# Designing a minibinder for ABC-three component system middle component 6

The target is ABC-three component system middle component 6 from Brevibacillus, possibly a single domain of it.

Target sequence: MKLTPNKHFNVQKSLLVKTTFLINILVSEPYVKFDELYRRYIAKDSGNDFKSFILALDLLFVLGKIRYFKDNDTIGLIINETK

Starting binder sequence: DDSELEKYSPGQFFYLFKIPLQRLEMLLDALEEDLQAIDNYIEYIKELIKTKGDDPELIAEYEFYGIEKALYSILISAVERVLRRKRRERGEEQ

Predicted complex (target, then binder):
Amino acid sequence: MKLTPNKHFNVQKSLLVKTTFLINILVSEPYVKFDELYRRYIAKDSGNDFKSFILALDLLFVLGKIRYFKDNDTIGLIINETK
Amino acid sequence: DDSELEKYSPGQFFYLFKIPLQRLEMLLDALEEDLQAIDNYIEYIKELIKTKGDDPELIAEYEFYGIEKALYSILISAVERVLRRKRRERGEEQ
């Protein structure tokens, strides 16, 4: 069974994986400071940078999945309640 | 339905309309780059299946990345829709 990333296609560098990482944080913590979210993003992978962080957030905004609170500089996930 | 929170949270709505056109183009380019890499890997797996036969692990990878490809196509379409709207708004301003 494959337990390691595929070396021909580095999935860990894909924008989708980076975006999913951000979602996982925001599911656990409904409101996160922008700088704290970035710090955890950078700590995840040495290839992560500010540009890719912004692009991942842009994708989530386009999909209507996150909210930015300018007054508090925080990001929150838009979650529909389900049973 | 629009919520009162969305009316009070113009940041999300404002941020979407304030995303620079260049940044949306960069986002699209990043998604298309990922899709191209997925396509290249799918072709590699197809060649392995031709030479090594119907290995269950190779077939599973082929199916997995086919799904990833479809997901990226959906994401690209969503970004393209926003990009087209932004380009139209720029043309109307000029």

Every structure and binding effect described here is a computed prediction, not a measurement.

Design 1. With Tyr15 to Leu and Ala30 to Phe, the binder's predicted grip is far looser than that of the starting baseline. Tyr15 rests against target Phe61, while Leu finds no stable partner. Phe30 presses on target Leu55, which Ala only grazes, but the binder shifts and its Ile38, Tyr41 and Tyr65 all leave target Phe9. The added bulk may be prying the interface apart, though either mutation could be responsible.

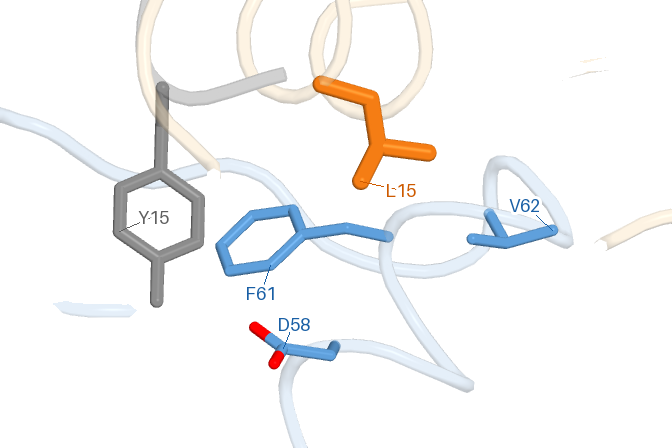
Tyr15 to Leu near target Asp58, Phe61 and Val62, with the old binder overlaid on the new pose, the old side chain gray, the new one orange and target residues blue. Only one of the repeated predictions is pictured each time, with dashes for its possible hydrogen bonds; the text goes by what most predictions agree on, which may be fewer bonds.

Design 2. Assessed together, Glu6 to Asp, Ala30 to Leu and Ile38 to Ser are predicted to fall far short of the baseline. Position 6 has no lasting contact either way. Leu30 reaches target Leu55, but small, polar Ser38 gives up Ile's packing on target Phe9, and binder Ala37 leaves that ring too. Uncovering this aromatic side chain is a plausible cost.

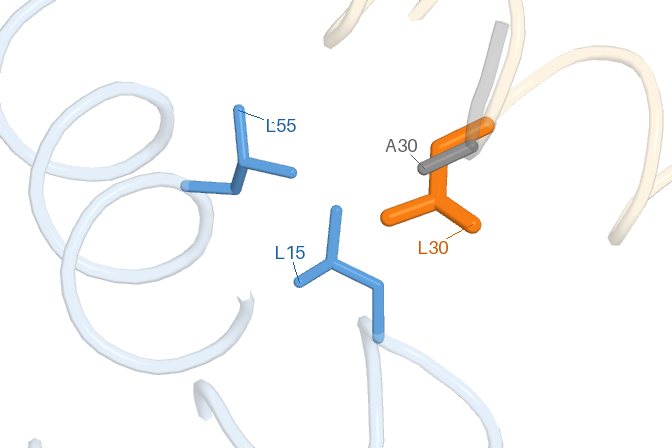
Ala30 to Leu beside target Leu15 and Leu55.

Design 3. The binder with Ile19 to Lys, Tyr41 to Phe and Leu75 to Ser roughly matches the baseline in predicted binding. Position 19 loses contact with target Asp58, the ring at 41 moves from target His8 and Phe9 to Pro5, and Ser75 only brushes target Leu59 and Leu63, where Leu packs. The contacts don't explain why these losses cost so little. The baseline stays.

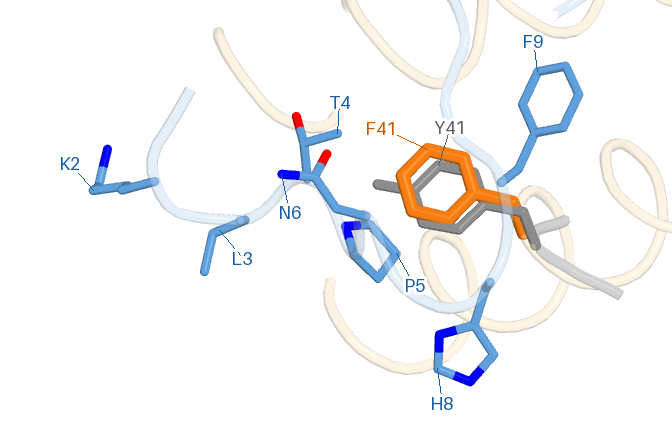
Tyr41 to Phe near target Pro5, His8 and Phe9.

Design 4. Here Ala30 to Ser and Asp34 to Phe sharply lower predicted binding, and no reliable bound arrangement emerges. In the baseline, Asp34 sits against target Ser14 and hydrogen bonds to the backbone of target Leu15. A phenyl ring cannot make that bond, which may be the problem, although Ser30 also puts a polar group beside target leucines.

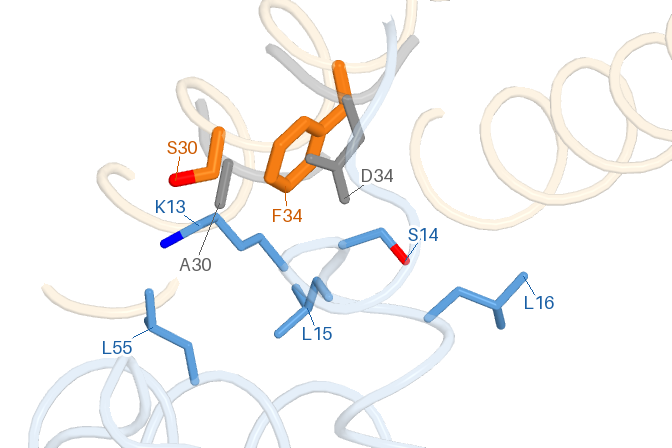
Asp34 to Phe and Ala30 to Ser, overlaid on the earlier pose near target Ser14, Leu15 and Leu55.

Design 5. With Arg23 to Ser and Tyr44 to Leu, the binder is expected to bind much less avidly, and its placement becomes uncertain. Arg23 does double duty in the baseline, packing on target Ile54 and Asp58 while forming a salt bridge with the latter. Ser has neither the reach nor the charge. The mutation at 44 also removes a ring that leans on target His8.

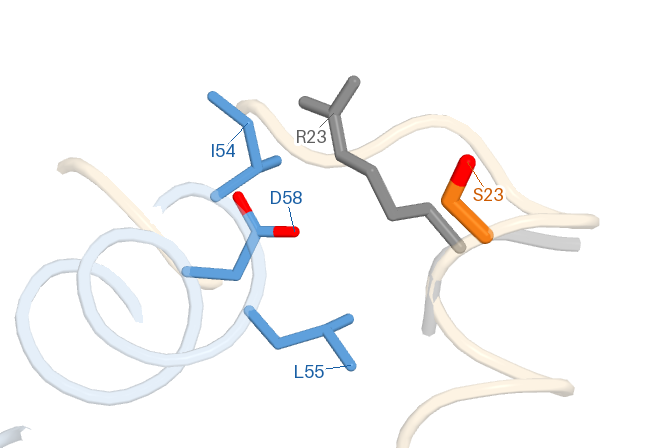
Arg23 to Ser, overlaid on the earlier pose near target Ile54, Leu55 and Asp58.

Design 6. Checked in silico, Tyr15 to Glu, Leu16 to Ile and Arg23 to Ser look like a major downgrade. Glu15 loses the contact with target Phe61, and Ile16 merely skims that ring, whereas Leu packs on target Val62. Ser23 hydrogen bonds to target Asp58, but the salt bridge is gone. As the binder shifts, its Leu31 also leaves target Leu59, so the damage may be shared.

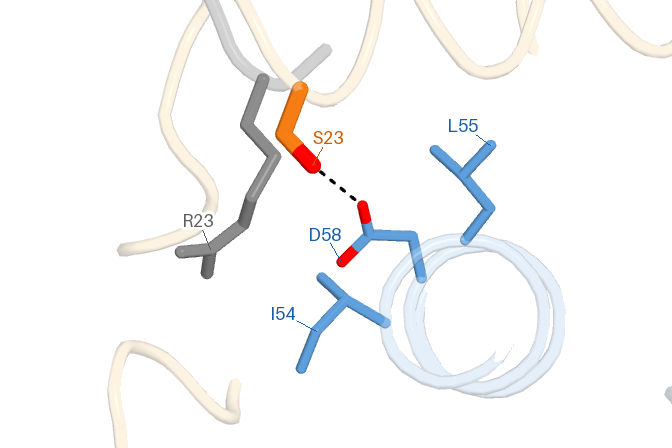
Arg23 to Ser beside target Ile54, Leu55 and Asp58.

Design 7. Combining Asp34 to Trp with Glu57 to Ser gives a much looser modelled grip, with no trustworthy binding position. Glu57 has no regular target contact, so suspicion falls on position 34. As in design 4, a large ring replaces a short side chain that hydrogen bonds to the backbone of target Leu15.

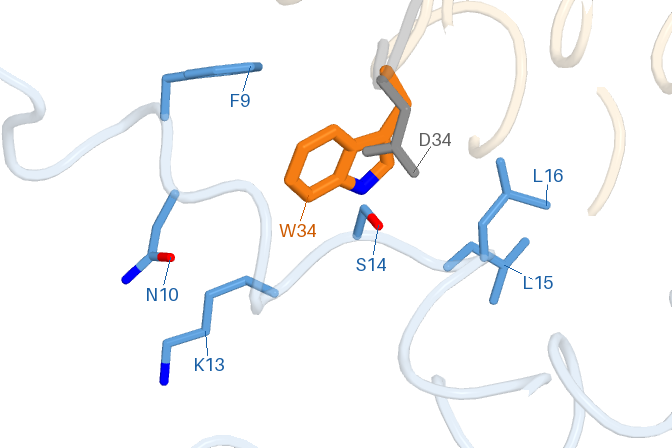
Asp34 to Trp near target Phe9, Ser14 and Leu15.

Design 8. Assessed as a set, Phe13 to Lys, Ala37 to Gly and Asn40 to Asp outperform the baseline in the prediction. Phe13 has no settled contact, but Lys13 lies against target Phe34 and Tyr68 and forms salt bridges with target Asp35 and Asp73. A long chain with a positive tip suits this aromatic and acidic patch, and may drive the gain. Gly37 loosens contact with target Phe9, and position 40 remains unengaged. The binder also shifts, bringing its first helix onto target Phe34, Arg39 and Phe50. All three mutations enter the new baseline.

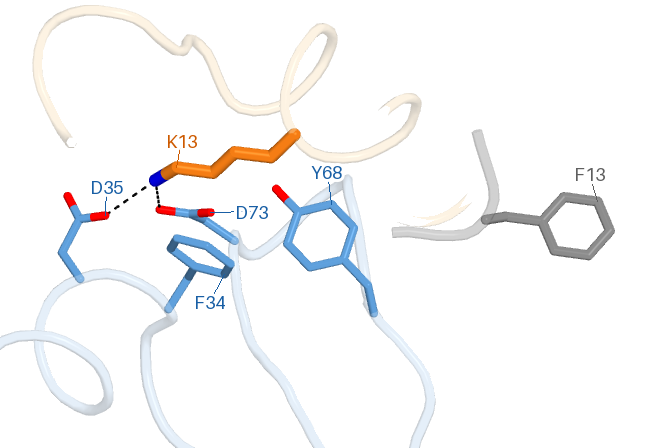
Phe13 to Lys near target Phe34, Asp35, Tyr68 and Asp73, with the old binder overlaid on the new pose.

Design 9. The binder with Glu4 to Asp, Met26 to Phe and Leu27 to Val is predicted to underperform the baseline badly. Asp4 keeps target Phe50 and adds a hydrogen bond to target Tyr38. Phe26 trades Met's packing on target Lys51 for a glancing touch on Leu55. Val27 retains Leu's partners, target Leu55, Asp58 and Leu59, though this shorter side chain may fill the space less well. The contacts alone don't account for so large a drop.

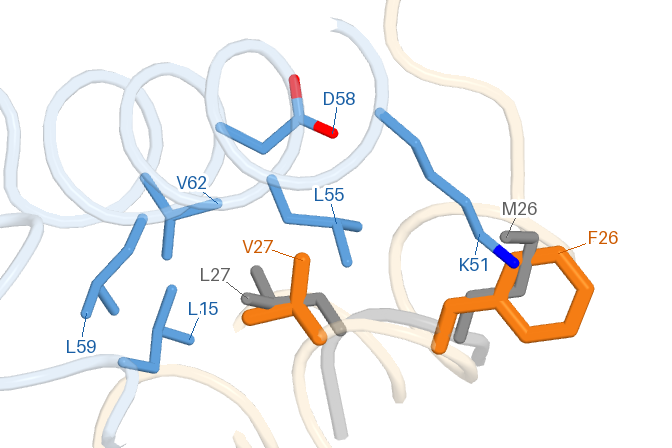
Leu27 to Val and Met26 to Phe near target Lys51, Leu55, Asp58 and Leu59.

Design 10. Here Glu4 to Ser and Leu71 to Met keep predicted binding steady. Met71 packs on target Leu16 just as Leu does, a conservative hydrophobic swap. Ser4 lets go of target Phe50, and binder Asp2 loses its salt bridge to target Arg39, suggesting that these first-helix contacts contribute little. Neither mutation is kept.

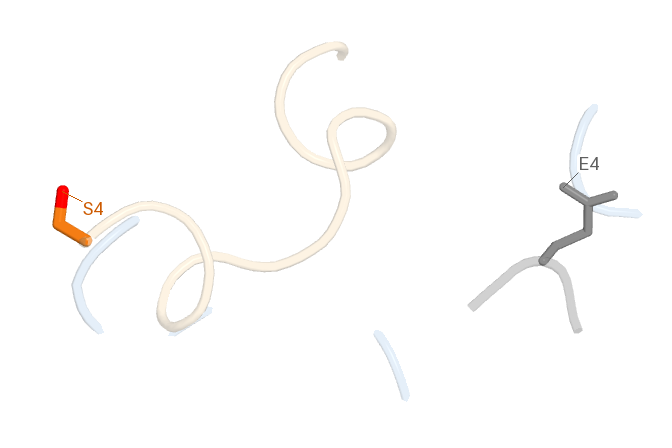
Glu4 to Ser, with the old binder overlaid on the new pose and no target residue near enough to draw.

Design 11. With Tyr8 to Ser, Leu31 to Met and Asp34 to Tyr, the binder is expected to bind less avidly. Ser8 loses target Phe50, while Met31 preserves the packing on target Leu15 and Leu59. Tyr34 fits against target Phe9 and Ser14, so a ring can be accommodated here, but the hydrogen bond to the target's Leu15 backbone disappears. That missing bond is a likely common thread with designs 4 and 7.

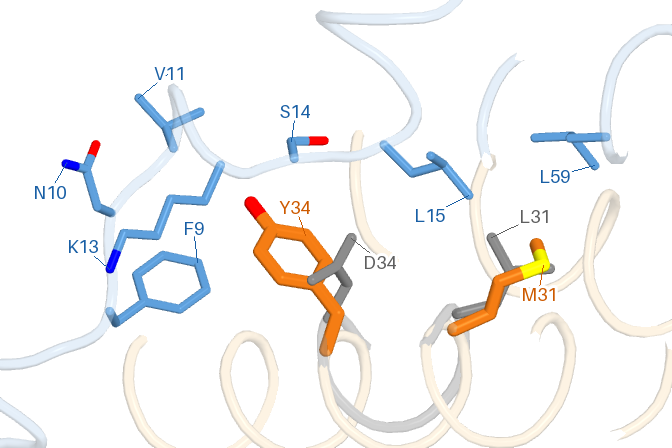
Asp34 to Tyr and Leu31 to Met near target Phe9, Ser14, Leu15 and Leu59.

Design 12. Checked computationally, Leu16 to Lys and Val82 to Tyr look like an upgrade. Val82 hardly reaches target Val62, whereas the larger Tyr packs against it. Binder Leu16 by now only skims target Phe34, Phe50 and Ile54, and Lys makes no lasting contact. Covering Val62 while replacing an underused hydrophobic residue could explain the gain, which comes despite lost first-helix contacts. Both mutations join the baseline.

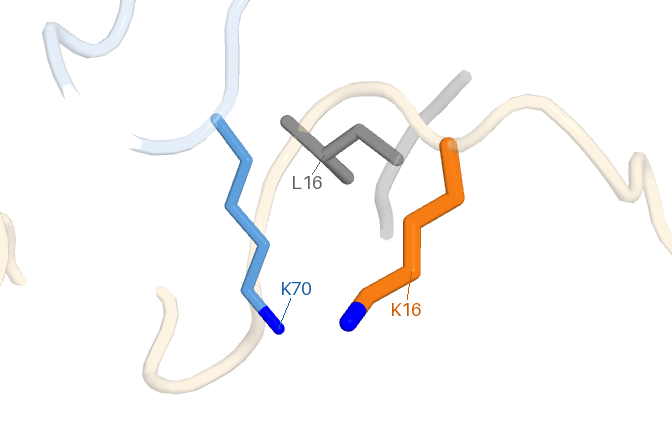
Leu16 to Lys near target Lys70, with the old binder overlaid on the new pose.

Design 13. With Met26 to Leu and Asp40 to Asn, the predicted grip is no tighter or looser than before. Leu26 gives up target Lys51 and just brushes Leu55, while Asn40 makes only faint contact with target Asn6. Both positions seem peripheral, and undoing the mutation at 40 hints that it mattered little in design 8. The baseline is unchanged.

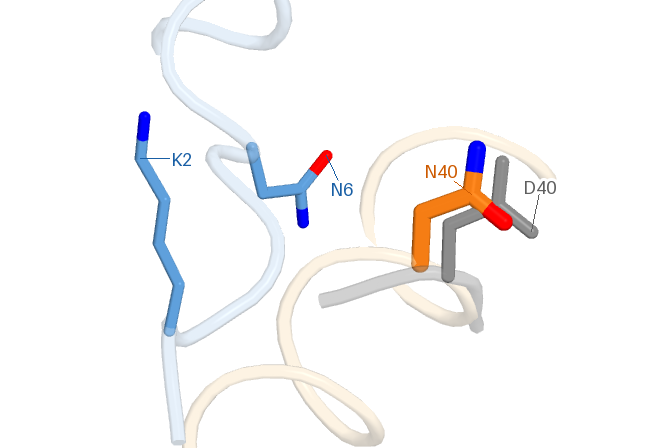
Asp40 to Asn near target Lys2 and Asn6.

Design 14. Assessed together, Glu6 to Asn and Glu68 to Met are predicted to outperform the baseline. Glu68 scarcely meets target Leu16, but Met packs on both Val11 and Leu16 of the target. Replacing a charge with a flexible hydrophobic chain suits that greasy surface and is the likelier cause, since position 6 stays out of contact. In the shifted complex, binder Leu71 leaves target Leu16, while binder Tyr15 gains packing on target Phe34 and a hydrogen bond to Asp58. Both mutations are carried forward.

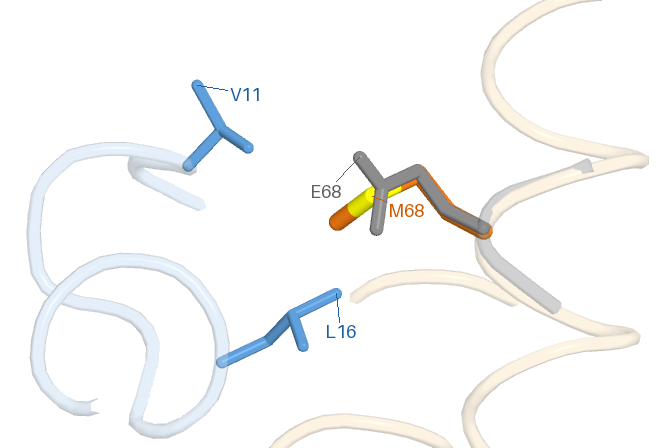
Glu68 to Met beside target Val11 and Leu16.

Design 15. The binder with Pro10 to Tyr, Leu27 to Trp and Ala30 to Asp falls far below the baseline in predicted binding and has no dependable placement. Pro10 had rested on target Phe34, and Leu27 on target Leu55, Asp58 and Leu59, so large rings may crowd both sites. Asp30 adds a charge beside target Leu15 and Leu55. Any of these could disrupt the fit.

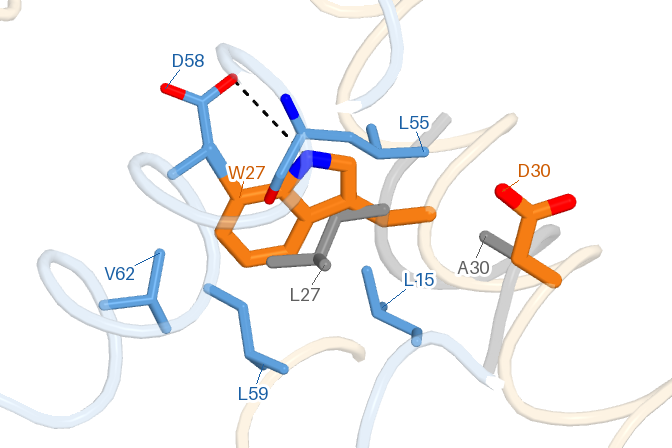
Leu27 to Trp and Ala30 to Asp near target Leu15, Leu55, Asp58 and Leu59.

Design 16. Here Phe14 to Trp, Tyr72 to Leu and Leu75 to Ile lower predicted binding. Phe14 packs on target Phe50 and Ile54, while Trp spreads across target Phe34, Ile54, Leu57, Phe61, Ile66 and Tyr68 and hydrogen bonds to Asp58. It seems to displace binder Tyr15, which loses its hold on that same patch. Leu72 cannot make Tyr's hydrogen bond to the backbone of target Leu16, and Ile75 loosens the packing on target Leu59 and Leu63. One well-connected side chain apparently does not repay the losses around it.

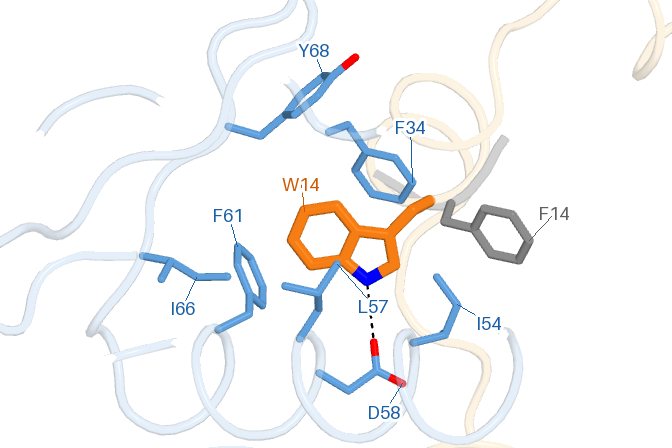
Phe14 to Trp among target Phe34, Ile54, Leu57, Asp58, Phe61, Ile66 and Tyr68.

Design 17. With Arg23 to Pro and Met26 to Lys, the modelled binder may well bind less avidly. Pro23 abandons target Ile54 and the salt bridge to Asp58, and proline can also distort a helix. Position 26 is marginal before and after. Binder Leu21 and Gln22 move onto target Ile54, but binder Tyr15 loses its contacts with target Phe34, Leu57 and Asp58.

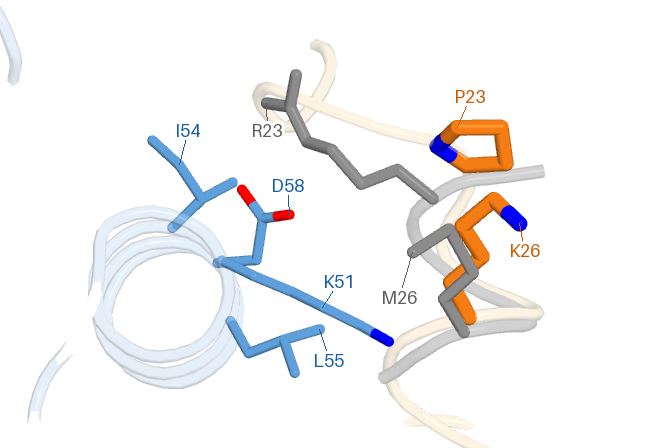
Arg23 to Pro and Met26 to Lys near target Lys51, Ile54, Leu55 and Asp58.

Design 18. Checked in silico, Gln12 to Arg and Arg23 to Lys look like a downgrade. Gln12 packs on target Tyr68 and hydrogen bonds with it and the Lys70 backbone, whereas Arg12 finds no stable partner. Lys23 keeps the positive charge, yet only grazes target Ile54 and Asp58, without a salt bridge. Arginine's longer reach and broad tip may matter, although the loss at 12 could also explain the result.

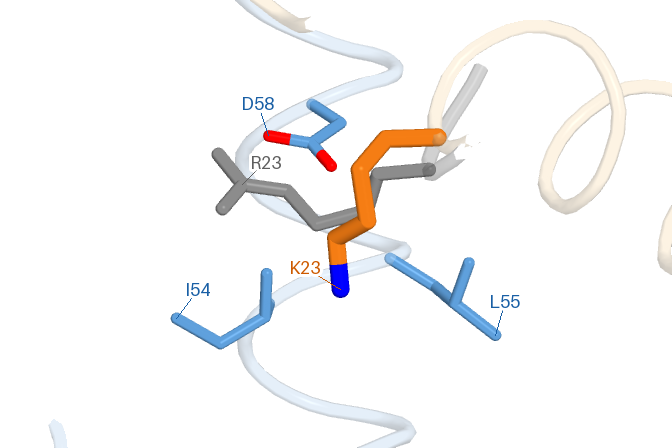
Arg23 to Lys beside target Ile54, Leu55 and Asp58.

The best binder overall is design 14, predicted to bind far better than the start and modelled with a confident interface. It carries Glu6 to Asn, Phe13 to Lys, Leu16 to Lys, Ala37 to Gly, Asn40 to Asp, Glu68 to Met and Val82 to Tyr.

Final binder sequence: DDSELNKYSPGQKFYKFKIPLQRLEMLLDALEEDLQGIDDYIEYIKELIKTKGDDPELIAEYEFYGIMKALYSILISAVERYLRRKRRERGEEQ

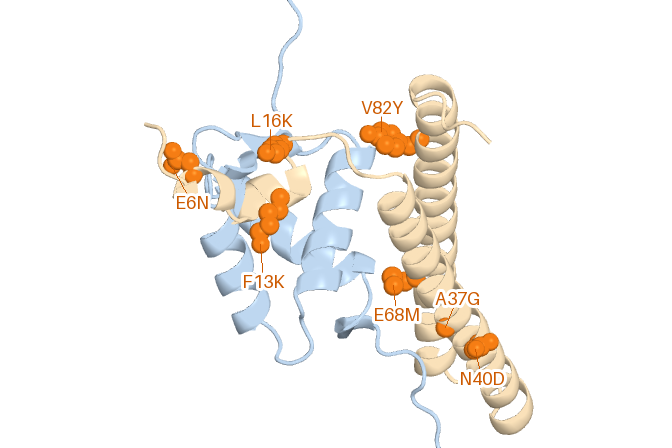
The whole final complex, with the target pale blue, the binder pale orange and side chains that differ from the start shown as orange spheres.

What does this target want? The predictions favor hydrophobic cover with well-placed polar anchors, though mutations came in groups and individual roles are inferred. The binder's Leu27, Leu31 and Leu75 cover the target's Leu15, Leu55, Leu59 and Leu63. Binder Met68 and Phe64 meet target Val11, binder Ile38 and Tyr65 cover target Phe9, and binder Tyr82 reaches target Val62. The favored anchors are Arg23, pairing with target Asp58, and Asp34 and Tyr72, hydrogen bonding to the backbone of target Leu15 and Leu16 respectively.

On the binder's second helix, the predictions favor Pro10, Phe14 and Tyr15 against the patch around target Phe34, Phe50 and Ile54, with Tyr15 also bonding to target Asp58. Binder Gly11 and Gln12 add hydrogen bonds to target Asp73, Tyr68 and Lys70. Lys13 arrives with a predicted gain, but its salt bridges are not a steady feature of the final model.

The predictions argue against replacing Arg23 or Tyr15, putting rings at 34, resizing Leu27 or trading Ala30 for bulkier or polar residues. Binder positions 4, 26, 40 and 71 look more forgiving, as does 75 in one combination. Extra contacts appear most useful where they leave the existing anchors in place.